# Nanobody variants against a phage baseplate plug family protein from Arcobacteraceae

Target sequence: MIKIPIEADPNQSFPVPFENDLIYISLKYKFSGWYMDIKYGDKARNGIRLCSRVLLLKGLNLPFEIIIDDKGLELDPFSLNCFSDGLFDFNIFEREDMEDIRGYDVR

Starting nanobody, numbered sequentially along the chain: QVQLQESGGGLVQPGGSLRLSCAASGSSIRLNNMGWYRQAPGKQREPVAISRLLSSPDYAEPVKGRFTISRDNAQNKVYLQMNSLKPEDTAVYYCWLERFIRGVESWGQGTQVTVSS

The two are predicted to dock like this:
Amino acid sequence: MIKIPIEADPNQSFPVPFENDLIYISLKYKFSGWYMDIKYGDKARNGIRLCSRVLLLKGLNLPFEIIIDDKGLELDPFSLNCFSDGLFDFNIFEREDMEDIRGYDVR
Amino acid sequence: QVQLQESGGGLVQPGGSLRLSCAASGSSIRLNNMGWYRQAPGKQREPVAISRLLSSPDYAEPVKGRFTISRDNAQNKVYLQMNSLKPEDTAVYYCWLERFIRGVESWGQGTQVTVSS
Repeated sequence: MIKIPIEADPNQSFPVPFENDLIYISLKYKFSGWYMDIKYGDKARNGIRLCSRVLLLKGLNLPFEIIIDDKGLELDPFSLNCFSDGLFDFNIFEREDMEDIRGYDVR
Repeated sequence: QVQLQESGGGLVQPGGSLRLSCAASGSSIRLNNMGWYRQAPGKQREPVAISRLLSSPDYAEPVKGRFTISRDNAQNKVYLQMNSLKPEDTAVYYCWLERFIRGVESWGQGTQVTVSS
């Protein structure tokens, strides 16, 4: 797992090194919510609303996942500074985590 | 389905110590929130110690500094070390698991802890 610090900047983009390539992340804060565009290799998804404790990248068949930790608040990220204030954590779950993450799907 | 089995409860004198153990089966605990709740007679079940996946443990105020929660991911177990026990710690102690995704909960059957002279 990799914890990514998120600044109180309503429009930010950054790369994250992963397995000899880069994950390109773009974040926007608008209308009391955070939104993400993501690209890795030839796969991309845009306009992802950041919601807590869900599989944000489900269906992309990526070797990683992004899950927001609400630290027991039972809320989705709701303010410009909620990450920088430490209320929520933005985490990348890596290849070794993926078997455990797939185990959460018990439907 | 995850199943939880507590052990390590018993009778102990005030000031004594106990170590509770919770063995999980049916799923790995590694990516789950785990914890201990307790219920004294005539009272509601209350949280005691919560080990969240990515944060420091949370402790109820009456047990802070006396109780320590820990995990052994290799053995798929969670522990509660209870020191400086007091009569008011007397309760049935329940192991608790919450899946990190979706918050689905599982509970153990409980283990009795009795602190008296």

All structures and binding outcomes described here were computed, and none was measured.

## Glutamate 98 to lysine

In the starting design, the first template, binder Glu98 in CDR3 formed a salt bridge with target Arg53. The predicted effect of lysine was unfavorable. No reliable pose emerged, probably because like charges replaced an ion pair.

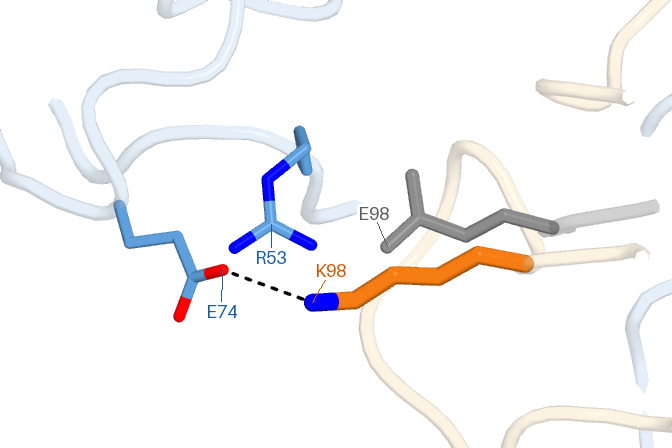
Glutamate 98 to lysine near target Arg53 and Glu74, with the old side chain gray, the new one orange and target residues blue. Only one of the repeated predictions is pictured each time, with dashes for its possible hydrogen bonds; a bond that most other predictions lack is treated as absent in the text.

## Isoleucine 101 to glycine

Binder Ile101 in CDR3 lay against target Arg53, Val54, Leu55, Ile67 and Tyr104. The predicted affinity with glycine trailed that of the template. The variant could not be placed with confidence, suggesting that this largely hydrophobic patch needed a side chain to cover it.

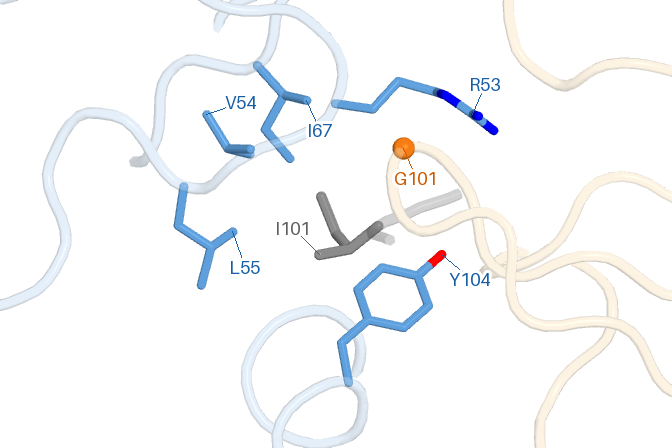
Isoleucine 101 to glycine, overlaid on the template pose, with target Arg53, Val54, Leu55, Ile67 and Tyr104.

## Phenylalanine 100 to tryptophan

Binder Phe100 in CDR3 contacted target Ile67, Asp69 and Phe93. Given tryptophan, the model expected diminished binding. The pose became uncertain, perhaps because the larger ring lacked room.

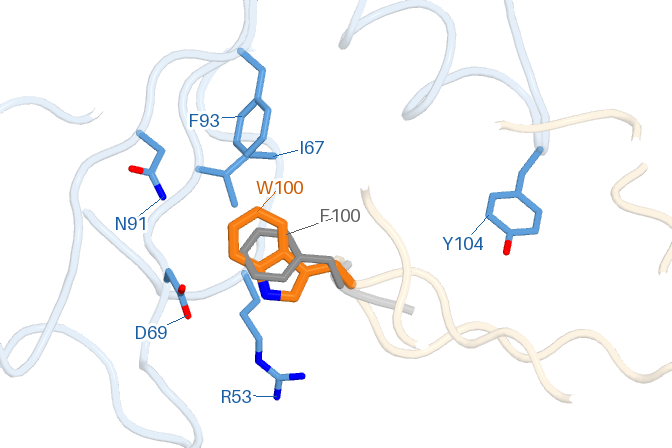
Phenylalanine 100 to tryptophan, with target Ile67, Asp69 and Phe93.

## Phenylalanine 100 to valine

The same phenylalanine, beside target Ile67, Asp69 and Phe93, was changed to valine. The binder was predicted to bind far more tightly, and this variant became the template. Val100 touched target Phe93 and Tyr104. Binder Arg52 gained a salt bridge to target Asp69 and contact with Lys71, while binder Leu54 gained a backbone hydrogen bond to target Lys3. The smaller side chain may have let CDR2 settle closer.

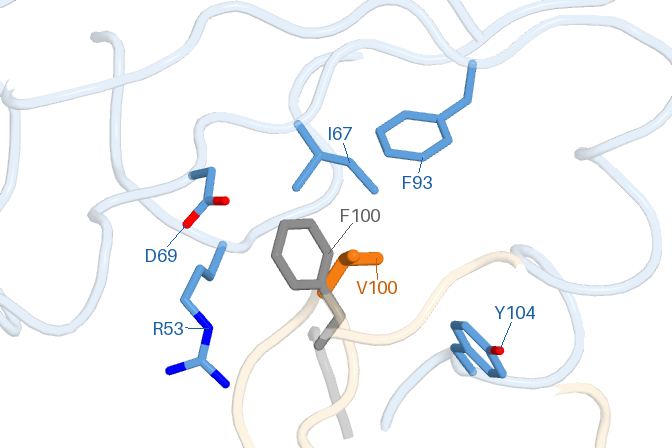
Phenylalanine 100 to valine, with target Ile67, Asp69, Phe93 and Tyr104.

## Leucine 31 to histidine

Binder Leu31 in CDR1 rested on target Met1, Phe93, Asp97, Ile101 and Tyr104. In the prediction, histidine looked like a large step backward. No dependable pose was found; a polar ring probably suited this mostly nonpolar site poorly.

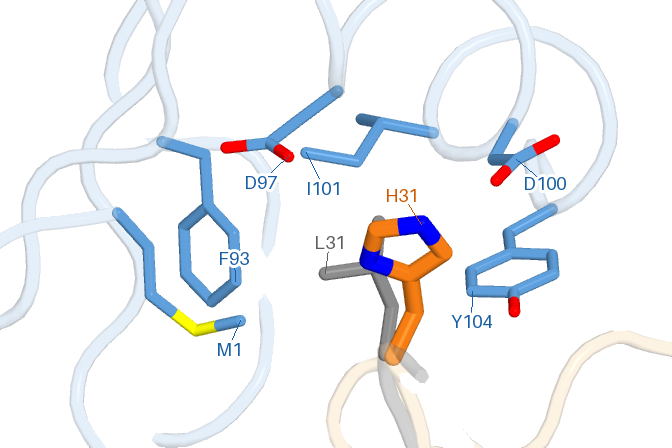
Leucine 31 to histidine, overlaid on the template pose, with target Met1, Phe93, Ile101 and Tyr104.

## Arginine 52 to glutamate and isoleucine 101 to valine

Binder Arg52 in CDR2 paired with target Asp69 and touched Lys71. Binder Ile101 covered its patch, reached target Asp105 and hydrogen-bonded through its backbone to target Arg53. Glutamate and valine together were predicted to be strongly unfavorable. The model settled on no pose. Repulsion from Asp69 or reduced hydrophobic coverage could have been responsible, but the changes were not separated.

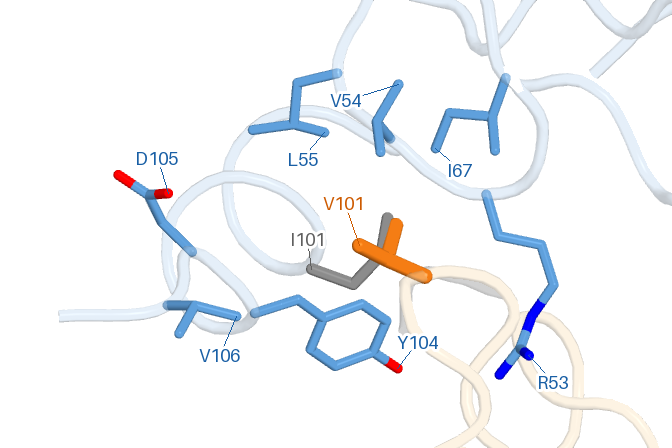
Isoleucine 101 to valine, overlaid on the template pose, with target Arg53, Val54, Leu55, Ile67 and Tyr104.

## Asparagine 33 to threonine and valine 104 to proline

Binder Asn33 in CDR1 grazed target Asp69, and binder Val104 in CDR3 made no persistent contact. With threonine and proline, the computed affinity exceeded the template's, and both were carried forward. Neither new residue steadily touched the target. Binder Ser55 gained a hydrogen bond to target Lys71, and binder Val100 reached target Ile67. Binder Arg52 lost its salt bridge, and binder Ile101 its contact with target Val54. An effect on loop shape was plausible, but neither change could be credited alone.

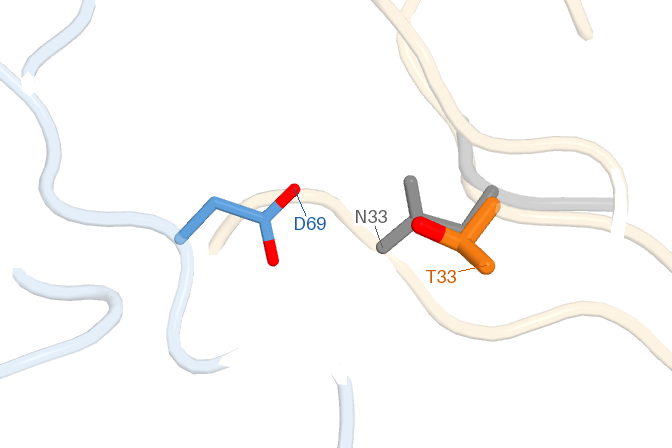
Asparagine 33 to threonine, with target Asp69.

## Leucine 53 to methionine

Binder Leu53 in CDR2 sat against target Met1 and Phe93. Given methionine, the model expected weaker binding. Met53 retained only Met1, and the binder also lost contacts from Leu31, Leu54 and Ser55 to target Met1, Ile2 and Lys71, respectively. Leucine's branched shape probably fitted better than a flexible chain.

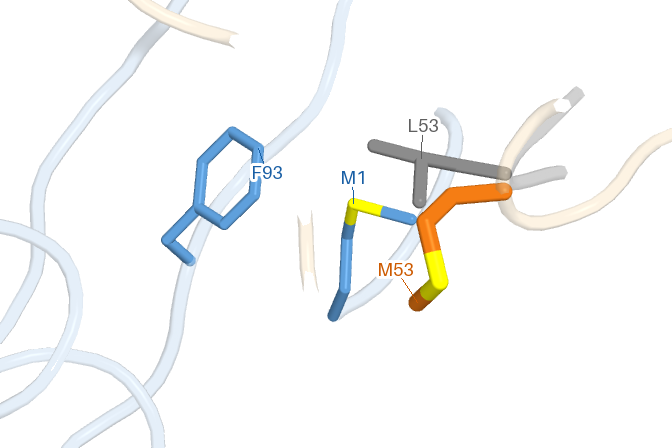
Leucine 53 to methionine, with target Met1 and Phe93.

## Leucine 54 to glutamine

Binder Leu54 in CDR2 lay along target Met1, Ile2 and Lys3, with a backbone hydrogen bond to Lys3. With glutamine, the modelled binder appeared to bind less tightly. Gln54 kept only Met1, and neighboring Leu53 lost target Phe93. A polar amide seemed less able to hold the loop against the target's N terminus.

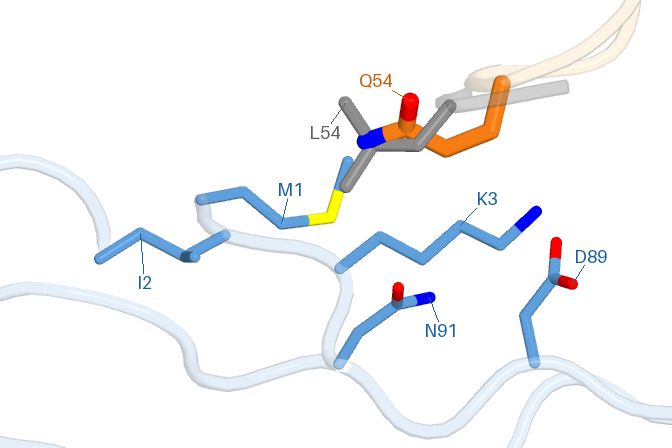
Leucine 54 to glutamine, with target Met1, Ile2 and Lys3.

## Leucine 53 to asparagine

Binder Leu53, which bridged target Met1 and Phe93, was changed to asparagine. The mutant looked like a step backward in predicted binding. Asn53 touched only Met1, and binder Glu98 lost its salt bridge, although binder Asn32 reached target Tyr104. As with methionine, Phe93 contact disappeared, suggesting that shape mattered as well as hydrophobicity.

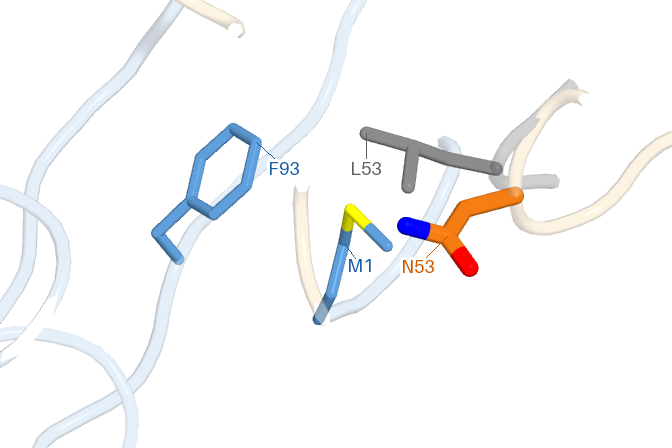
Leucine 53 to asparagine, with target Met1 and Phe93.

## Leucine 31 to isoleucine

In this template, binder Leu31 touched target Met1, Phe93, Asp97 and Ile101. The predicted effect of isoleucine was favorable, and the change was kept. Ile31 retained those contacts and added target Asp100 and Tyr104. Binder Ser27 and Asn32 also engaged that tyrosine, while binder Arg30 exchanged a salt bridge with target Asp100 for one with Glu96. Branching nearer the backbone may have seated CDR1 better while preserving the nonpolar character that histidine lacked.

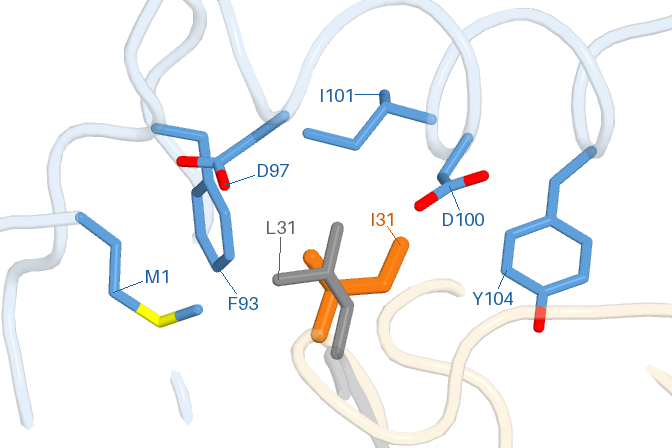
Leucine 31 to isoleucine, with target Met1, Phe93, Asp97, Asp100, Ile101 and Tyr104.

## Valine 100 to phenylalanine

Binder Val100, now touching target Ile67, Phe93 and Tyr104, was reverted to phenylalanine. The predicted affinity fell far below the template's. The ring regained target Asp69 but lost Tyr104, despite a new backbone hydrogen bond to target Arg53. Binder Ile31 lost target Met1 and Asp97, and binder Glu98 approached the like-charged target Glu74. Together with the tryptophan round, this suggested that bulk here displaced the surrounding loops.

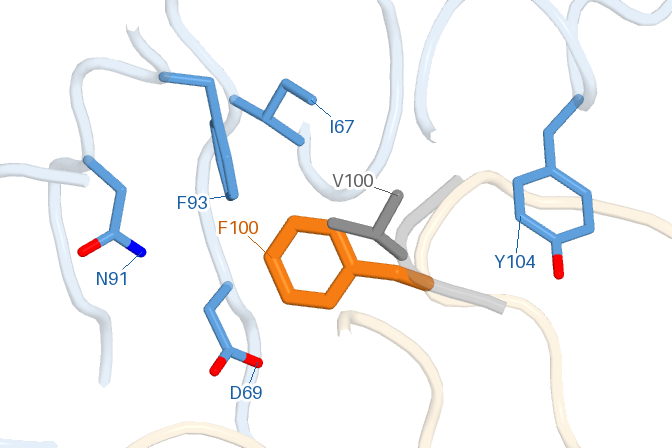
Valine 100 to phenylalanine, with target Ile67, Asp69, Phe93 and Tyr104.

## Serine 55 to tyrosine

Binder Ser55 in CDR2 only brushed target Lys3, Lys71 and Asp89. Given tyrosine, the model expected greatly diminished binding. No credible pose resulted, possibly because this polar site could not accommodate a ring.

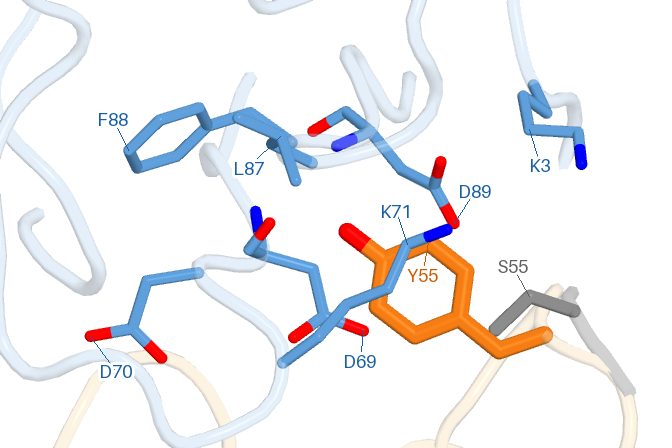
Serine 55 to tyrosine, overlaid on the template pose, with target Lys3, Lys71 and Asp89.

## Leucine 54 to isoleucine and isoleucine 101 to methionine

Binder Leu54 lay along target Met1 to Lys3, while binder Ile101 contacted target Arg53, Val54, Leu55, Ile67 and Tyr104. With isoleucine and methionine in their respective places, the binder was predicted to bind far less tightly. Ile54 kept its packing but lost the backbone hydrogen bond to Lys3. Met101 retained only Leu55 and Tyr104 and lost the backbone hydrogen bond to Arg53. Either change could have contributed.

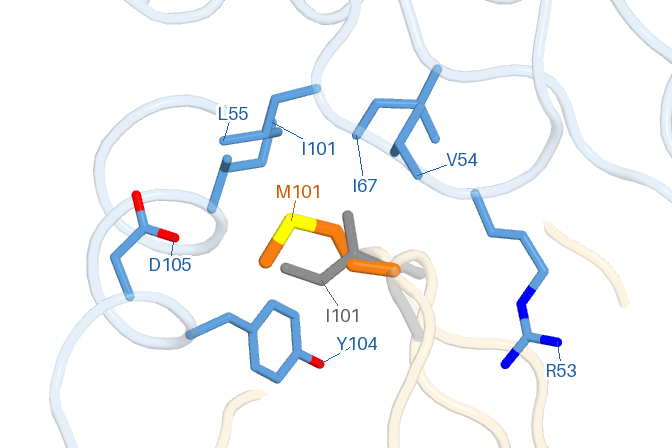
Isoleucine 101 to methionine, with target Arg53, Val54, Leu55, Ile67 and Tyr104.

## Glycine 103 to leucine

Binder Gly103 in CDR3 made marginal contact with target Arg53. The leucine mutant looked like a setback in the model. Leu103 reached target Tyr104 and Arg107, but binder Asn32 lost its contact with that tyrosine. The added contacts did not explain the decline; the loop may have needed glycine's backbone freedom.

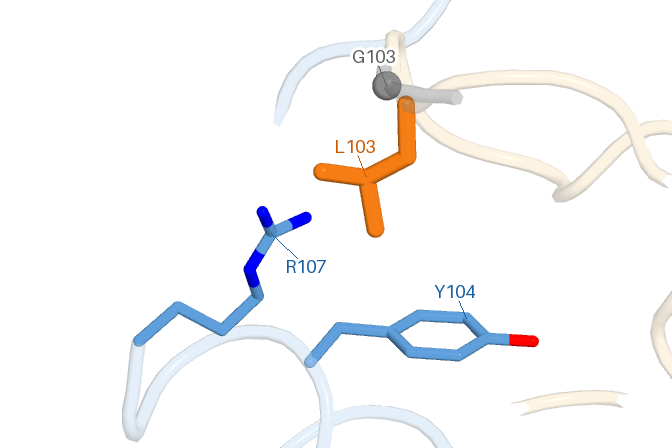
Glycine 103 to leucine, with target Tyr104 and Arg107.

## Serine 55 to alanine

Binder Ser55, lightly touching target Lys3, Lys71 and Asp89, was changed to alanine. The predicted effect was strongly unfavorable. Ala55 made no lasting contact, and binder Arg30 switched from target Glu96 back to Asp100. These shifts hardly explained so large a decline, although the alanine and tyrosine rounds together suggested a need for both small size and polarity.

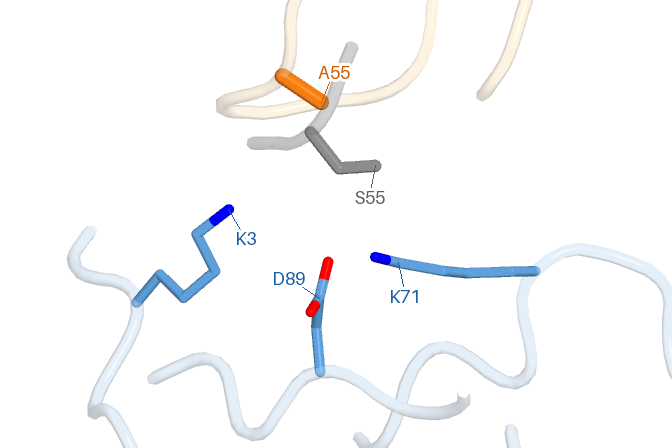
Serine 55 to alanine, with target Lys3, Lys71 and Asp89.

## Final design and the target's preferences

The best design carried four changes: leucine 31 to isoleucine, asparagine 33 to threonine, phenylalanine 100 to valine and valine 104 to proline. Its predicted binding was far better than that of the starting design, and its interface was modelled with confidence.

Final sequence: QVQLQESGGGLVQPGGSLRLSCAASGSSIRINTMGWYRQAPGKQREPVAISRLLSSPDYAEPVKGRFTISRDNAQNKVYLQMNSLKPEDTAVYYCWLERVIRGPESWGQGTQVTVSS

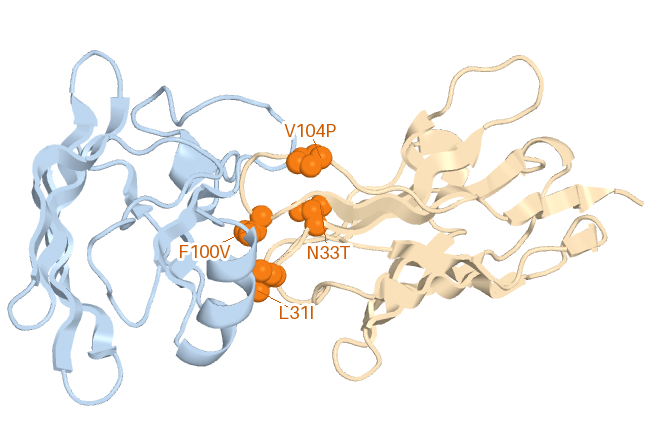
The final complex, with the target pale blue, the binder pale orange and the changed side chains as orange spheres.

The predictions favored branched aliphatic side chains at the center of the interface. Binder Ile31, Leu53 and Val100 surrounded target Phe93, binder Leu54 followed the target's N terminus, and binder Ile101 covered target Val54, Leu55, Ile67 and Tyr104.

Around this core, the modelled interface relied on complementary polar groups. Binder Arg30 paired with target Glu96 and Asp97, binder Glu98 with target Arg53, and binder Arg102 with target Asp76. Binder Ser27, Asn32 and Arg99 engaged target Tyr104, and binder Arg52 hydrogen-bonded to the backbone of target Lys71.

The predictions also favored keeping binder Ser55, Gly103 and the Thr33 and Pro104 pair, despite little direct contact. They disfavored aromatic bulk at binder positions 55 and 100, polar residues at 31, 53 and 54, methionine at 53, a positive charge at 98 and removal of the side chain at 101.